Q: The target is a deazaflavin-dependent nitroreductase from Chloroflexota, possibly a single domain of it, and the binder is a nanobody.

Target sequence: MTRSNSQPFTRWHVVLLKFLRKLITTTNIGLLRISRGRLGNSFLGVPVLLLTTTGRKSGQPRTQPLYFLESDSQLILVASNAGTAQDPSWLLNLCAQPIVTVNVRGQTRQMKGHVASPEEKAVLWPQLTQLFPQWQMMEDRSGRAFKVVVLESLN

Starting nanobody: QVQLQESGGGLVQAGGSLRLSCAASGSISDIDFVGWYRQAPGKQRELVAHSFSDGSTRYADSVKGRFTISRDNAKNTVYLQMNSLKPEDTAVYYCNAEIFIIDPLFISYWGQGTQVTVSS

Predicted starting complex, target first:
């Protein structure tokens, strides 16, 4: 049985998605800053934060948007790196310098991150995969366990 | 629109070889994940081999050492070299490509599939 797959996406949709991917990775930071958190604080109805880490080789700030789970006063991140076999650079940077800058809903503050213990991940993972089932699928095919990062306020 | 078209399937005797091709209408260097899946009659579709944009590859245990995935970016084509074929490799083989928006969200594209039949 051969599945006939006439893609539902128009050429315009694909071109727009590739363009938006580039805009999101290069301009989401600017949009959040210019609008003071009124724009770019979510994508497809799910909240996004900006994480700024210190580049472990360059010493330069490195900023990217990430989905997060908010739990009590903690922010929870998944180091999935699109399902590849390697941890993302932001995780390596955070492990080298755990004090990071976070912009959430237009408010910038410093937080301290740590890699979740196996016990912490076991509690958080069901909530994370309820938000995005894709994280489980990507972990299964990546050949590694994704690290989960817990961000806490500096007190 | 990224379209994927598989070719190279057919009937082959056990122990033989086939090379599947998946031609993409867009640049494959912009695609974050390319994979070959297969679905045998009465079974669920399974990931057989995949390649990430960072060049890493992974294989299902049932095909390790026999199958090789590769990309030719100049030709916008993904290949699956299948050697030492066994009757249990009989399935429809599908090419899959994913373009990530914000991890973990991606758009998935599928080819129509090509039949591989391995006779004993």
């Amino acid at each position: 049985m051969t599945r006939s797959n006439s893609q539902p996406f128009t050429r315009w949709h694909v071109v727009l998605l590739k363009f938006l991917r580039k805009l999101i990775t290069t301009t989401n930071i600017g949009l959040l800053r210019i609008s003071r958190g009124r724009l770019g604080n979510s994508f497809l109805g799910v909240p996004v934060l900006l994480l700024t880490t210190t580049g472990r080789k360059s010493g330069q700030p490195r900023t990217q948007p990430l989905y997060f789970l908010e739990s009590d006063s903690q922010l929870i991140l998944v180091a999935s790196n699109a399902g590849t076999a390697q941890d993302p650079s932001w995780l390596l940077n955070l492990c080298a310098q755990p004090i990071v800058t976070v912009n959430v809903r237009g408010q910038t503050r410093q937080m301290k991150g740590h890699v979740a213990s196996p016990e912490e991940k076991a509690v958080l993972w069901p909530q994370l995969t309820q938000l995005f089932p894709q994280w489980q699928m990507m972990e299964d095919r990546s050949g590694r366990a994704f690290k989960v990062v817990v961000l806490e306020s500096l007190n | 629109q990224v379209q994927l078209q598989e070719s190279g399937g057919g009937l082959v005797q056990a122990g033989g070889s086939l090379r599947l091709s998946c031609a993409a209408s867009g640049s494959i260097s912009d695609i974050d994940f390319v994979g070959w899946y297969r679905q045998a009659p009465g079974k669920q579709r399974e990931l057989v081999a995949h390649s990430f944009s960072d060049g890493s590859t992974r294989y299902a245990d049932s095909v390790k050492g026999r199958f090789t995935i590769s990309r030719d970016n100049a030709k916008n084509t993904v290949y699956l070299q299948m050697n030492s074929l066994k009757p249990e490799d009989t399935a429809v083989y599908y090419c899959n490509a994913e373009i990530f928006i914000i991890d973990p969200l991606f758009i998935s594209y599928w080819g129509q599939g090509t039949q591989v039949t391995v006779s004993s």

How does this design sit on the target?

A: All structures and binding effects here are computed, not measured. Numbering runs sequentially along each chain, with no antibody scheme.

The nanobody's CDR3 lays Ile102, Pro104 and Leu105 against a hydrophobic patch that includes the target's Phe43, Tyr67 and Phe132, while its Asp103 hydrogen-bonds to the target's Ser80 and the backbone of Asn81 and Ala82. In CDR2, Phe52 rests on the same target loop, at Gly83 and Thr84. The target's Arg141 is surrounded by nanobody side chains, including Phe33, His50, Arg58 and a salt-bridging Glu98. In CDR1, Asp32 pairs with the target's Arg21.

Each round mutates the reference, meaning the best design so far, and is judged against it.

Q: What happens in round 1, with F33Y in CDR1 and S56E in CDR2?

A: Computed binding goes up, and this design becomes the reference. Tyr33 lies against the target's Arg141 as phenylalanine did. Ser56 had no steady contact, whereas the longer Glu56 reaches the target's Thr84 and Ala85 and hydrogen-bonds to the Ala85 backbone. The pose shifts, costing the nanobody's His50 its hydrogen bond to Arg141 and its Pro104 the contact with the target's Met138. Glutamate's reach may help, but the two mutations cannot be credited separately.

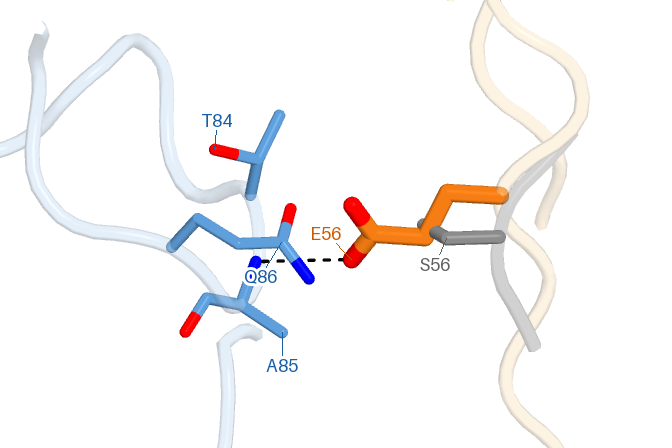
S56E beside the target's Thr84, Ala85 and Gln86, with the old side chain gray, the new one orange and target residues blue. Here and below, any dashes link polar atoms that lie close in one sampled model; the text follows the consensus of the predictions, so the two can differ.

Q: Round 2 stays in CDR2 with R58Y. How does it fare?

A: It is a poorer predicted binder. Arg58 hydrogen-bonds to the backbone of the target's Arg141 and touches Ser142, while tyrosine finds no lasting partner. Arginine's long, flexible donor probably suits that backbone better than a rigid ring does. Contacts gained by CDR3 with the target's Lys18 and Met138 do not compensate.

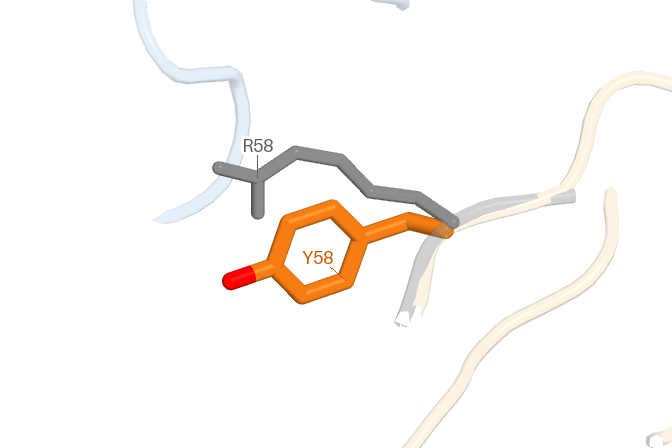
R58Y, with the old binder laid onto the new pose and no target residue close enough to draw.

Q: And round 3, pairing F52E in CDR2 with P104A in CDR3?

A: The pair is predicted to be severely damaging, and the nanobody has no reliable placement. In the reference, Phe52 covers the target's Gly83 and Thr84, and Pro104 nestles among its Tyr67, Phe132, Gln134 and Trp135. One mutation swaps a flat ring for a charge, and the other shrinks and loosens the CDR3 tip. Either or both could be responsible.

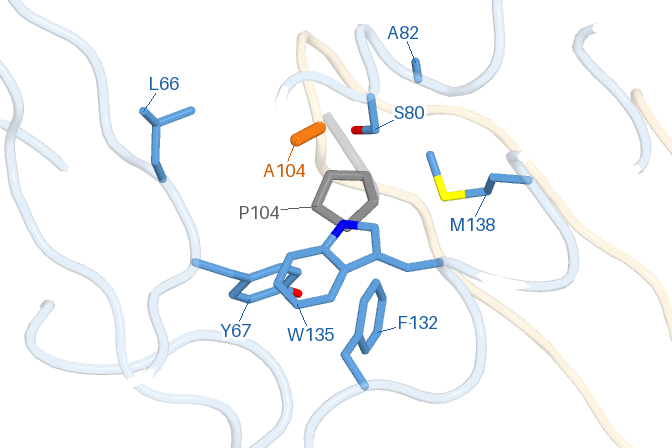
P104A near the target's Tyr67, Phe132, Trp135 and Met138.

Q: What does D32Y do to CDR1 in round 4?

A: Computed binding goes down sharply. Asp32 has no steady contact in this reference. Tyrosine reaches the target's Ala82, but the pose moves and the nanobody's Pro104 leaves the target's Gln134. The ring may push the nanobody out of position, and it removes a negative charge from beside a basic stretch of target helix.

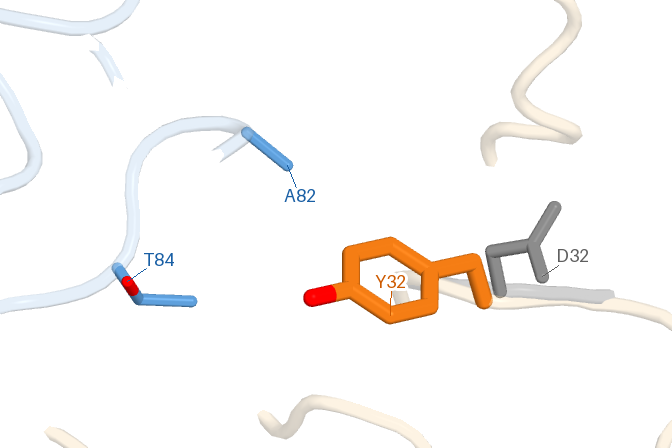
D32Y near the target's Ala82 and Thr84, with the old binder laid onto the new pose.

Q: Round 5 combines F100L and L105P in CDR3. What is the result?

A: This design is predicted to bind far worse. Leu100 keeps phenylalanine's contact with the target's Ala82 and adds a backbone hydrogen bond to Arg21. Pro105 gives up leucine's packing on the target's Tyr67 and Phe132, instead touching Met138 and bonding through its backbone to Gln134. The pose shifts, and the nanobody's Phe106 comes off the target helix bearing Gln134, Met137 and Met138. Proline may be reshaping the loop, though this round cannot isolate it.

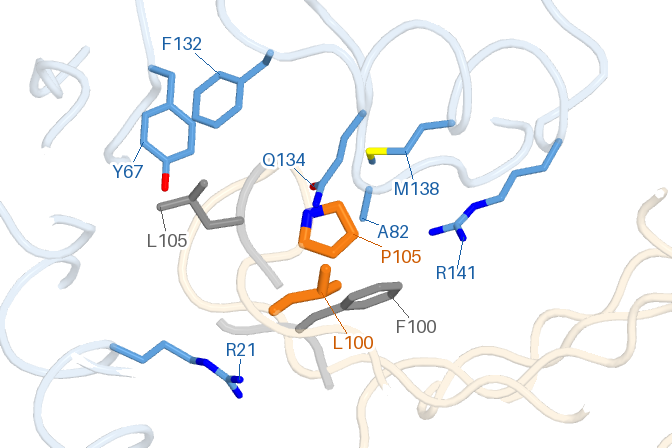
L105P and F100L among the target's Arg21, Tyr67, Ala82, Phe132, Gln134 and Met138.

Q: How about E56Y in CDR2, in round 6?

A: By the model, it is less likely to bind. Tyrosine still lies on the target's Thr84 and Ala85, but hydrogen-bonds to the backbone of Ser142 in place of Ala85. A carboxylate may suit this loop better, although such similar contacts do not settle the reason.

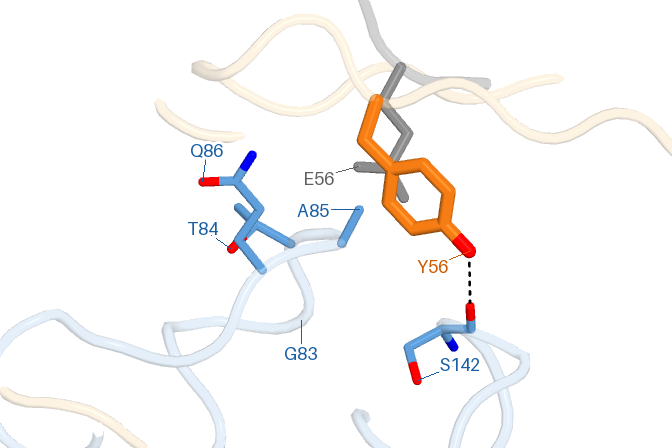
E56Y beside the target's Thr84, Ala85 and Ser142.

Q: Round 7 makes P104L at the CDR3 tip. What follows?

A: The result is a much poorer predicted binder, with no trustworthy pose. Proline fits among the target's Tyr67, Phe132, Gln134 and Trp135. Leucine is also hydrophobic, so the position probably needs proline's compact shape or its restraint on the backbone. That would also fit round 3, where alanine was one of the substitutions.

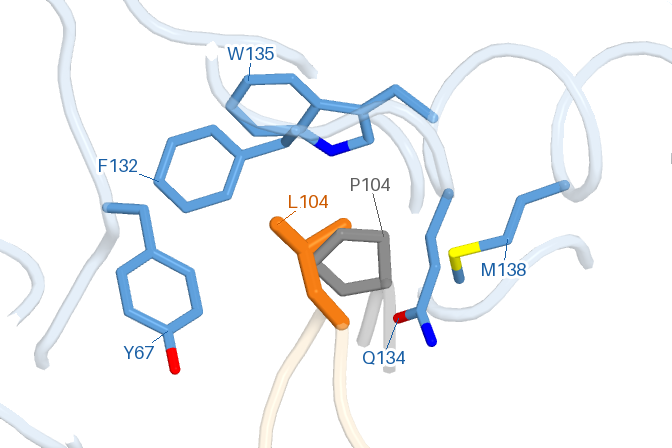
P104L among the target's Tyr67, Phe132, Gln134, Trp135 and Met138.

Q: What about R58I in CDR2, for round 8?

A: Computed binding drops steeply. Isoleucine only grazes the target's Arg141 and Ser142, and its side chain cannot supply arginine's hydrogen bond to the backbone. The pose shifts, with the nanobody's Phe100 picking up the target's Met138. As with tyrosine, the loss of a long polar reach is the likely cost.

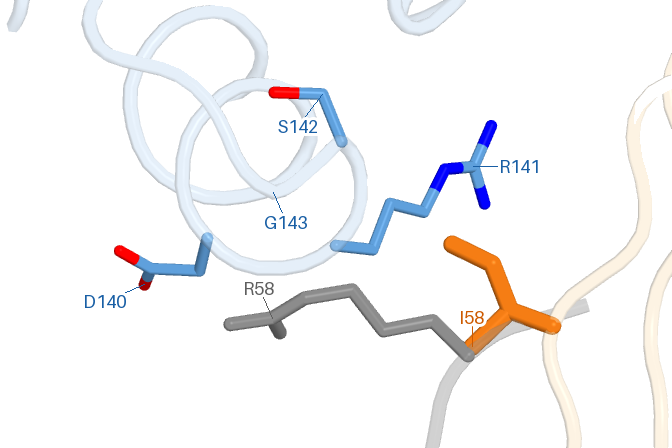
R58I near the target's Asp140, Arg141, Ser142 and Gly143.

Q: In round 9, CDR2 takes F52I. How does that compare?

A: It is predicted to bind worse. Isoleucine keeps the target's Thr84 but loses Gly83, and CDR3's added packing on the target's Met138 does not make up for it. Glycine leaves the backbone exposed, and a flat ring probably covers such a surface better than a branched chain.

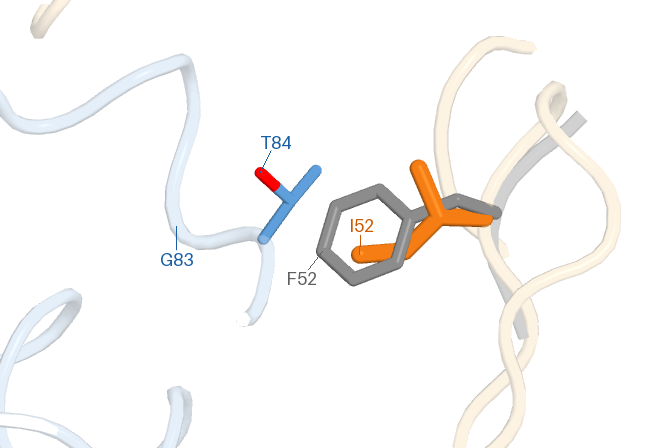
F52I by the target's Gly83 and Thr84, with the old binder laid onto the new pose.

Q: Round 10 brings H50D and R58T together in CDR2. What comes of them?

A: The design is far less likely to bind, by the model. His50 packed against the target's Arg141, which Asp50 hardly reaches despite its opposite charge. Thr58 loses arginine's hydrogen bond and makes no steady contact. Both side chains seem too short, though their shares of the loss are unknown.

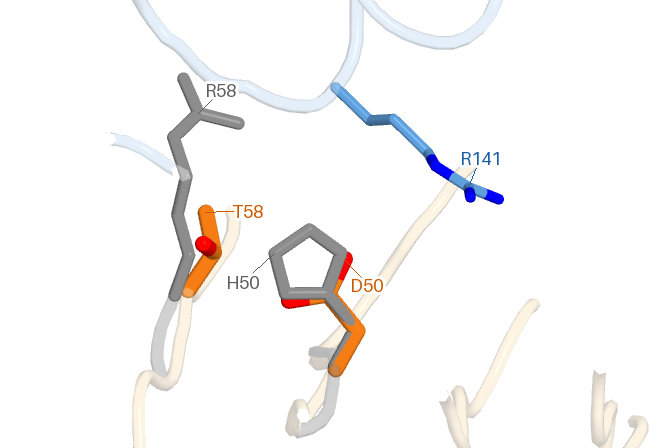
R58T and H50D near the target's Arg141, with the old binder laid onto the new pose.

Q: What does round 11 show for I101L in CDR3?

A: The mutation is predicted to be advantageous and is carried into the reference. Ile101 had no steady contact in the outgoing reference, while leucine packs against the target's Leu17 and Phe43. The two side chains are the same size, so branching farther from the backbone presumably lets leucine meet this hydrophobic surface.

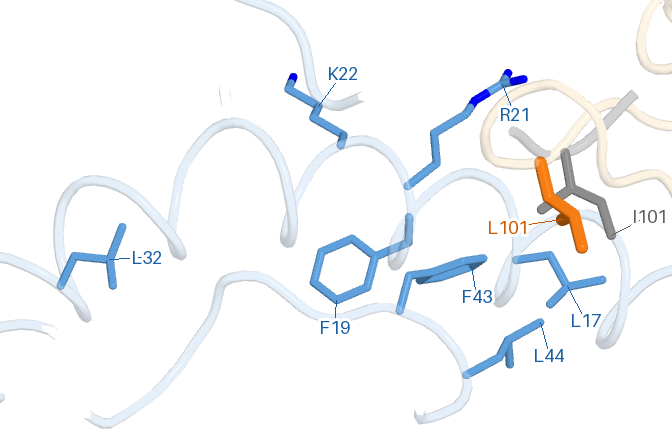
I101L near the target's Leu17, Arg21, Phe43 and Leu44.

Q: And D32Q in CDR1 with I102R in CDR3, in round 12?

A: Computed binding falls a long way, and no dependable pose emerges. In the current reference, Asp32 forms a salt bridge with the target's Lys18, which neutral glutamine cannot do. Ile102 sits among the target's Phe43, Val48, Pro65 and Tyr67, a largely nonpolar setting for arginine. Both changes are plausible causes.

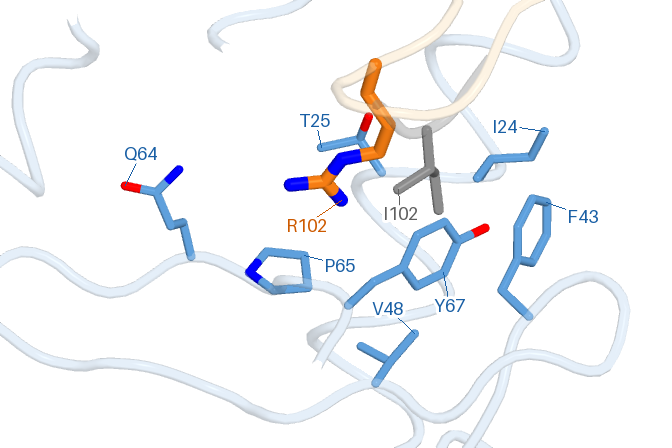
I102R among the target's Ile24, Phe43, Val48, Pro65 and Tyr67.

Q: Round 13 makes L101R in CDR3. What is the prediction?

A: It is predicted to bind much worse, and its position on the target is uncertain. Leucine's partners, the target's Leu17 and Phe43, offer little to a charged group, and the target's nearby Arg21 may repel another arginine.

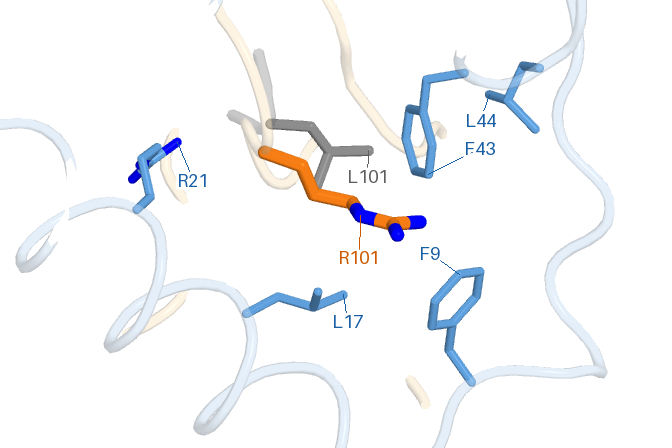
L101R near the target's Leu17, Arg21, Phe43 and Leu44.

Q: What about L101Y at the same position, in round 14?

A: This is a poorer predicted binder too, though the loss is smaller. Tyrosine retains the target's Leu17 and Phe43, but the nanobody's Pro104 loses the target's Tyr67. The bulkier ring may fit locally while nudging the loop tip out of place.

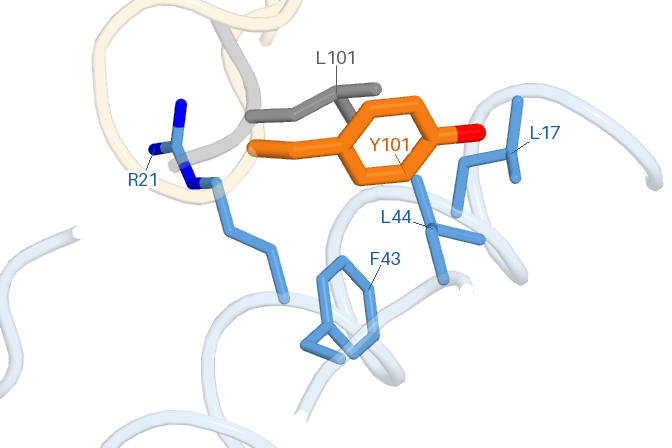
L101Y beside the target's Leu17, Arg21, Phe43 and Leu44.

Q: How does I102L in CDR3 fare in round 15?

A: It is a better predicted binder and takes over as the reference. Leucine keeps isoleucine's contacts with the target's Phe43, Val48, Pro65 and Tyr67 and adds Ile24, suggesting a fuller fit to the pocket. Elsewhere, the nanobody's Leu4 and Ile31 gain the target's Phe9, and its Arg58 gains Gly143, while its Leu101 lets go of Leu17. The benefit may therefore extend beyond the pocket itself.

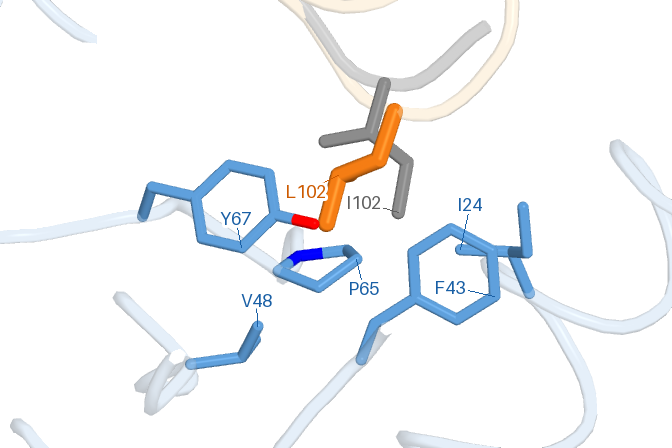
I102L among the target's Ile24, Phe43, Val48, Pro65 and Tyr67.

Q: Round 16 puts L102Y at that site. What happens?

A: It is predicted to be strongly damaging. Tyrosine keeps leucine's other partners but loses the target's Ile24, and the salt bridge from the nanobody's Asp30 to the target's Arg11 disappears. The pocket seems to prefer a compact aliphatic group to a long ring with a polar tip.

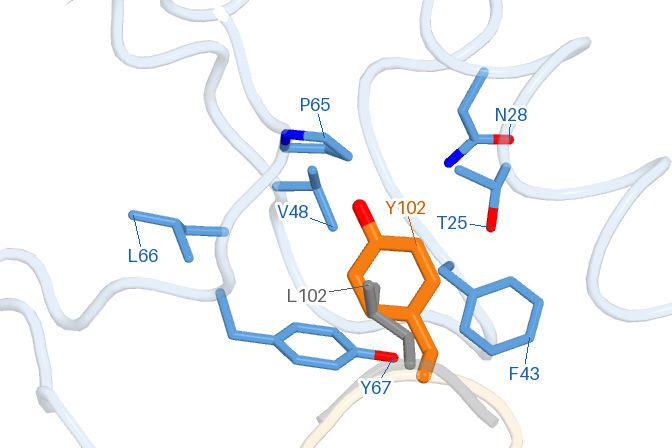
L102Y near the target's Phe43, Val48, Pro65 and Tyr67.

Q: What is the effect of F52P in CDR2, in round 17?

A: Computed binding goes down by a wide margin. Like isoleucine, proline holds the target's Thr84 and loses Gly83. The nanobody also loses its Glu56 contact with Thr84, its framework Leu47 contact with Arg141 and its Asp30 salt bridge to Arg11. Besides removing the aromatic face, proline may distort CDR2.

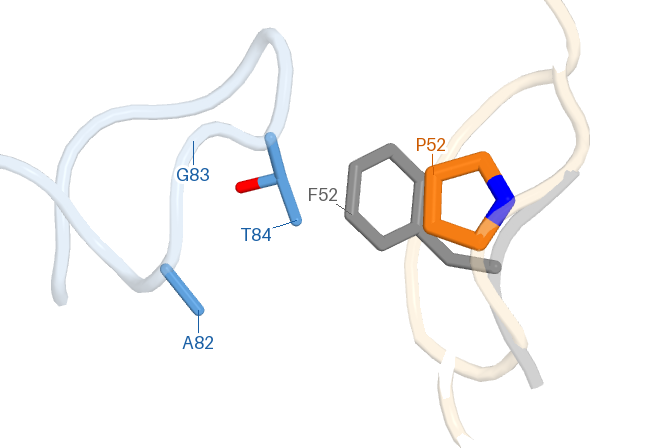
F52P by the target's Ala82, Gly83 and Thr84.

Q: And F100L on its own in CDR3, in round 18?

A: It is predicted to be tolerated, with binding about unchanged, so the reference stays. Leucine touches the target's Ala82 as phenylalanine does and adds a backbone hydrogen bond to Arg21. The nanobody's Pro104 gains the target's Met138, while its Ile31 and Leu102 lose Phe9 and Val48, respectively. This points to L105P as the main problem in round 5, although the reference was different then.

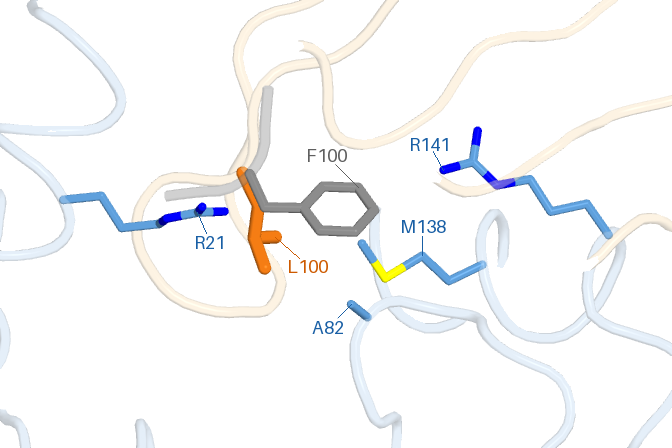
F100L near the target's Arg21, Ala82, Met138 and Arg141.

Q: Which design is best overall?

A: The one from round 15, carrying F33Y, S56E, I101L and I102L. It is predicted to bind far better than the starting design, with a confidently modelled interface.

Final nanobody: QVQLQESGGGLVQAGGSLRLSCAASGSISDIDYVGWYRQAPGKQRELVAHSFSDGETRYADSVKGRFTISRDNAKNTVYLQMNSLKPEDTAVYYCNAEIFLLDPLFISYWGQGTQVTVSS

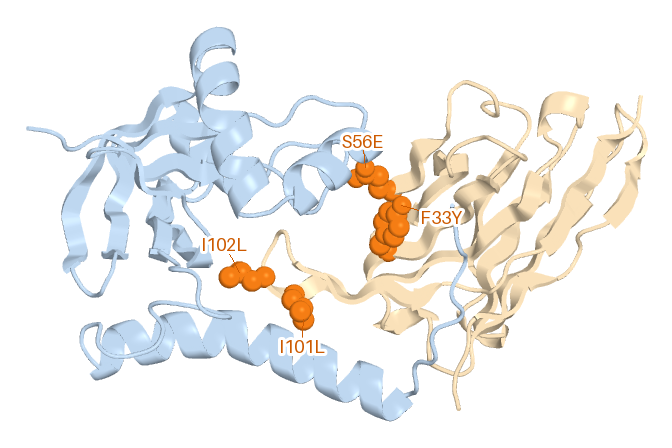
The final complex, with the target pale blue, the binder pale orange and side chains that differ from the start as orange spheres.

Q: So what does this target want from a binder?

A: The predictions favor a hydrophobic CDR3 of a particular shape. Leucine is the preferred residue at 101 and at 102, the latter filling the pocket formed by the target's Ile24, Phe43, Val48, Pro65 and Tyr67. The nanobody's Pro104 and Leu105 sit against the target's Tyr67 and Phe132, while position 100 accepts phenylalanine or leucine.

In CDR2, they favor a flat ring at 52 over the target's Gly83 and Thr84, glutamate at 56 by the Ala85 backbone, and arginine at 58 reaching the Arg141 backbone. CDR1 presents Asp30 and Asp32 to the target's basic Arg11, Lys18 and Arg21. The nanobody's Asp103 hydrogen bonds and Glu98 salt bridge are present in both starting and final designs, but no mutation tests them.

The predictions argue against arginine or tyrosine at 101 and 102, tyrosine at 32 or 56, replacing Phe52, Arg58 or Pro104, and probably proline at 105.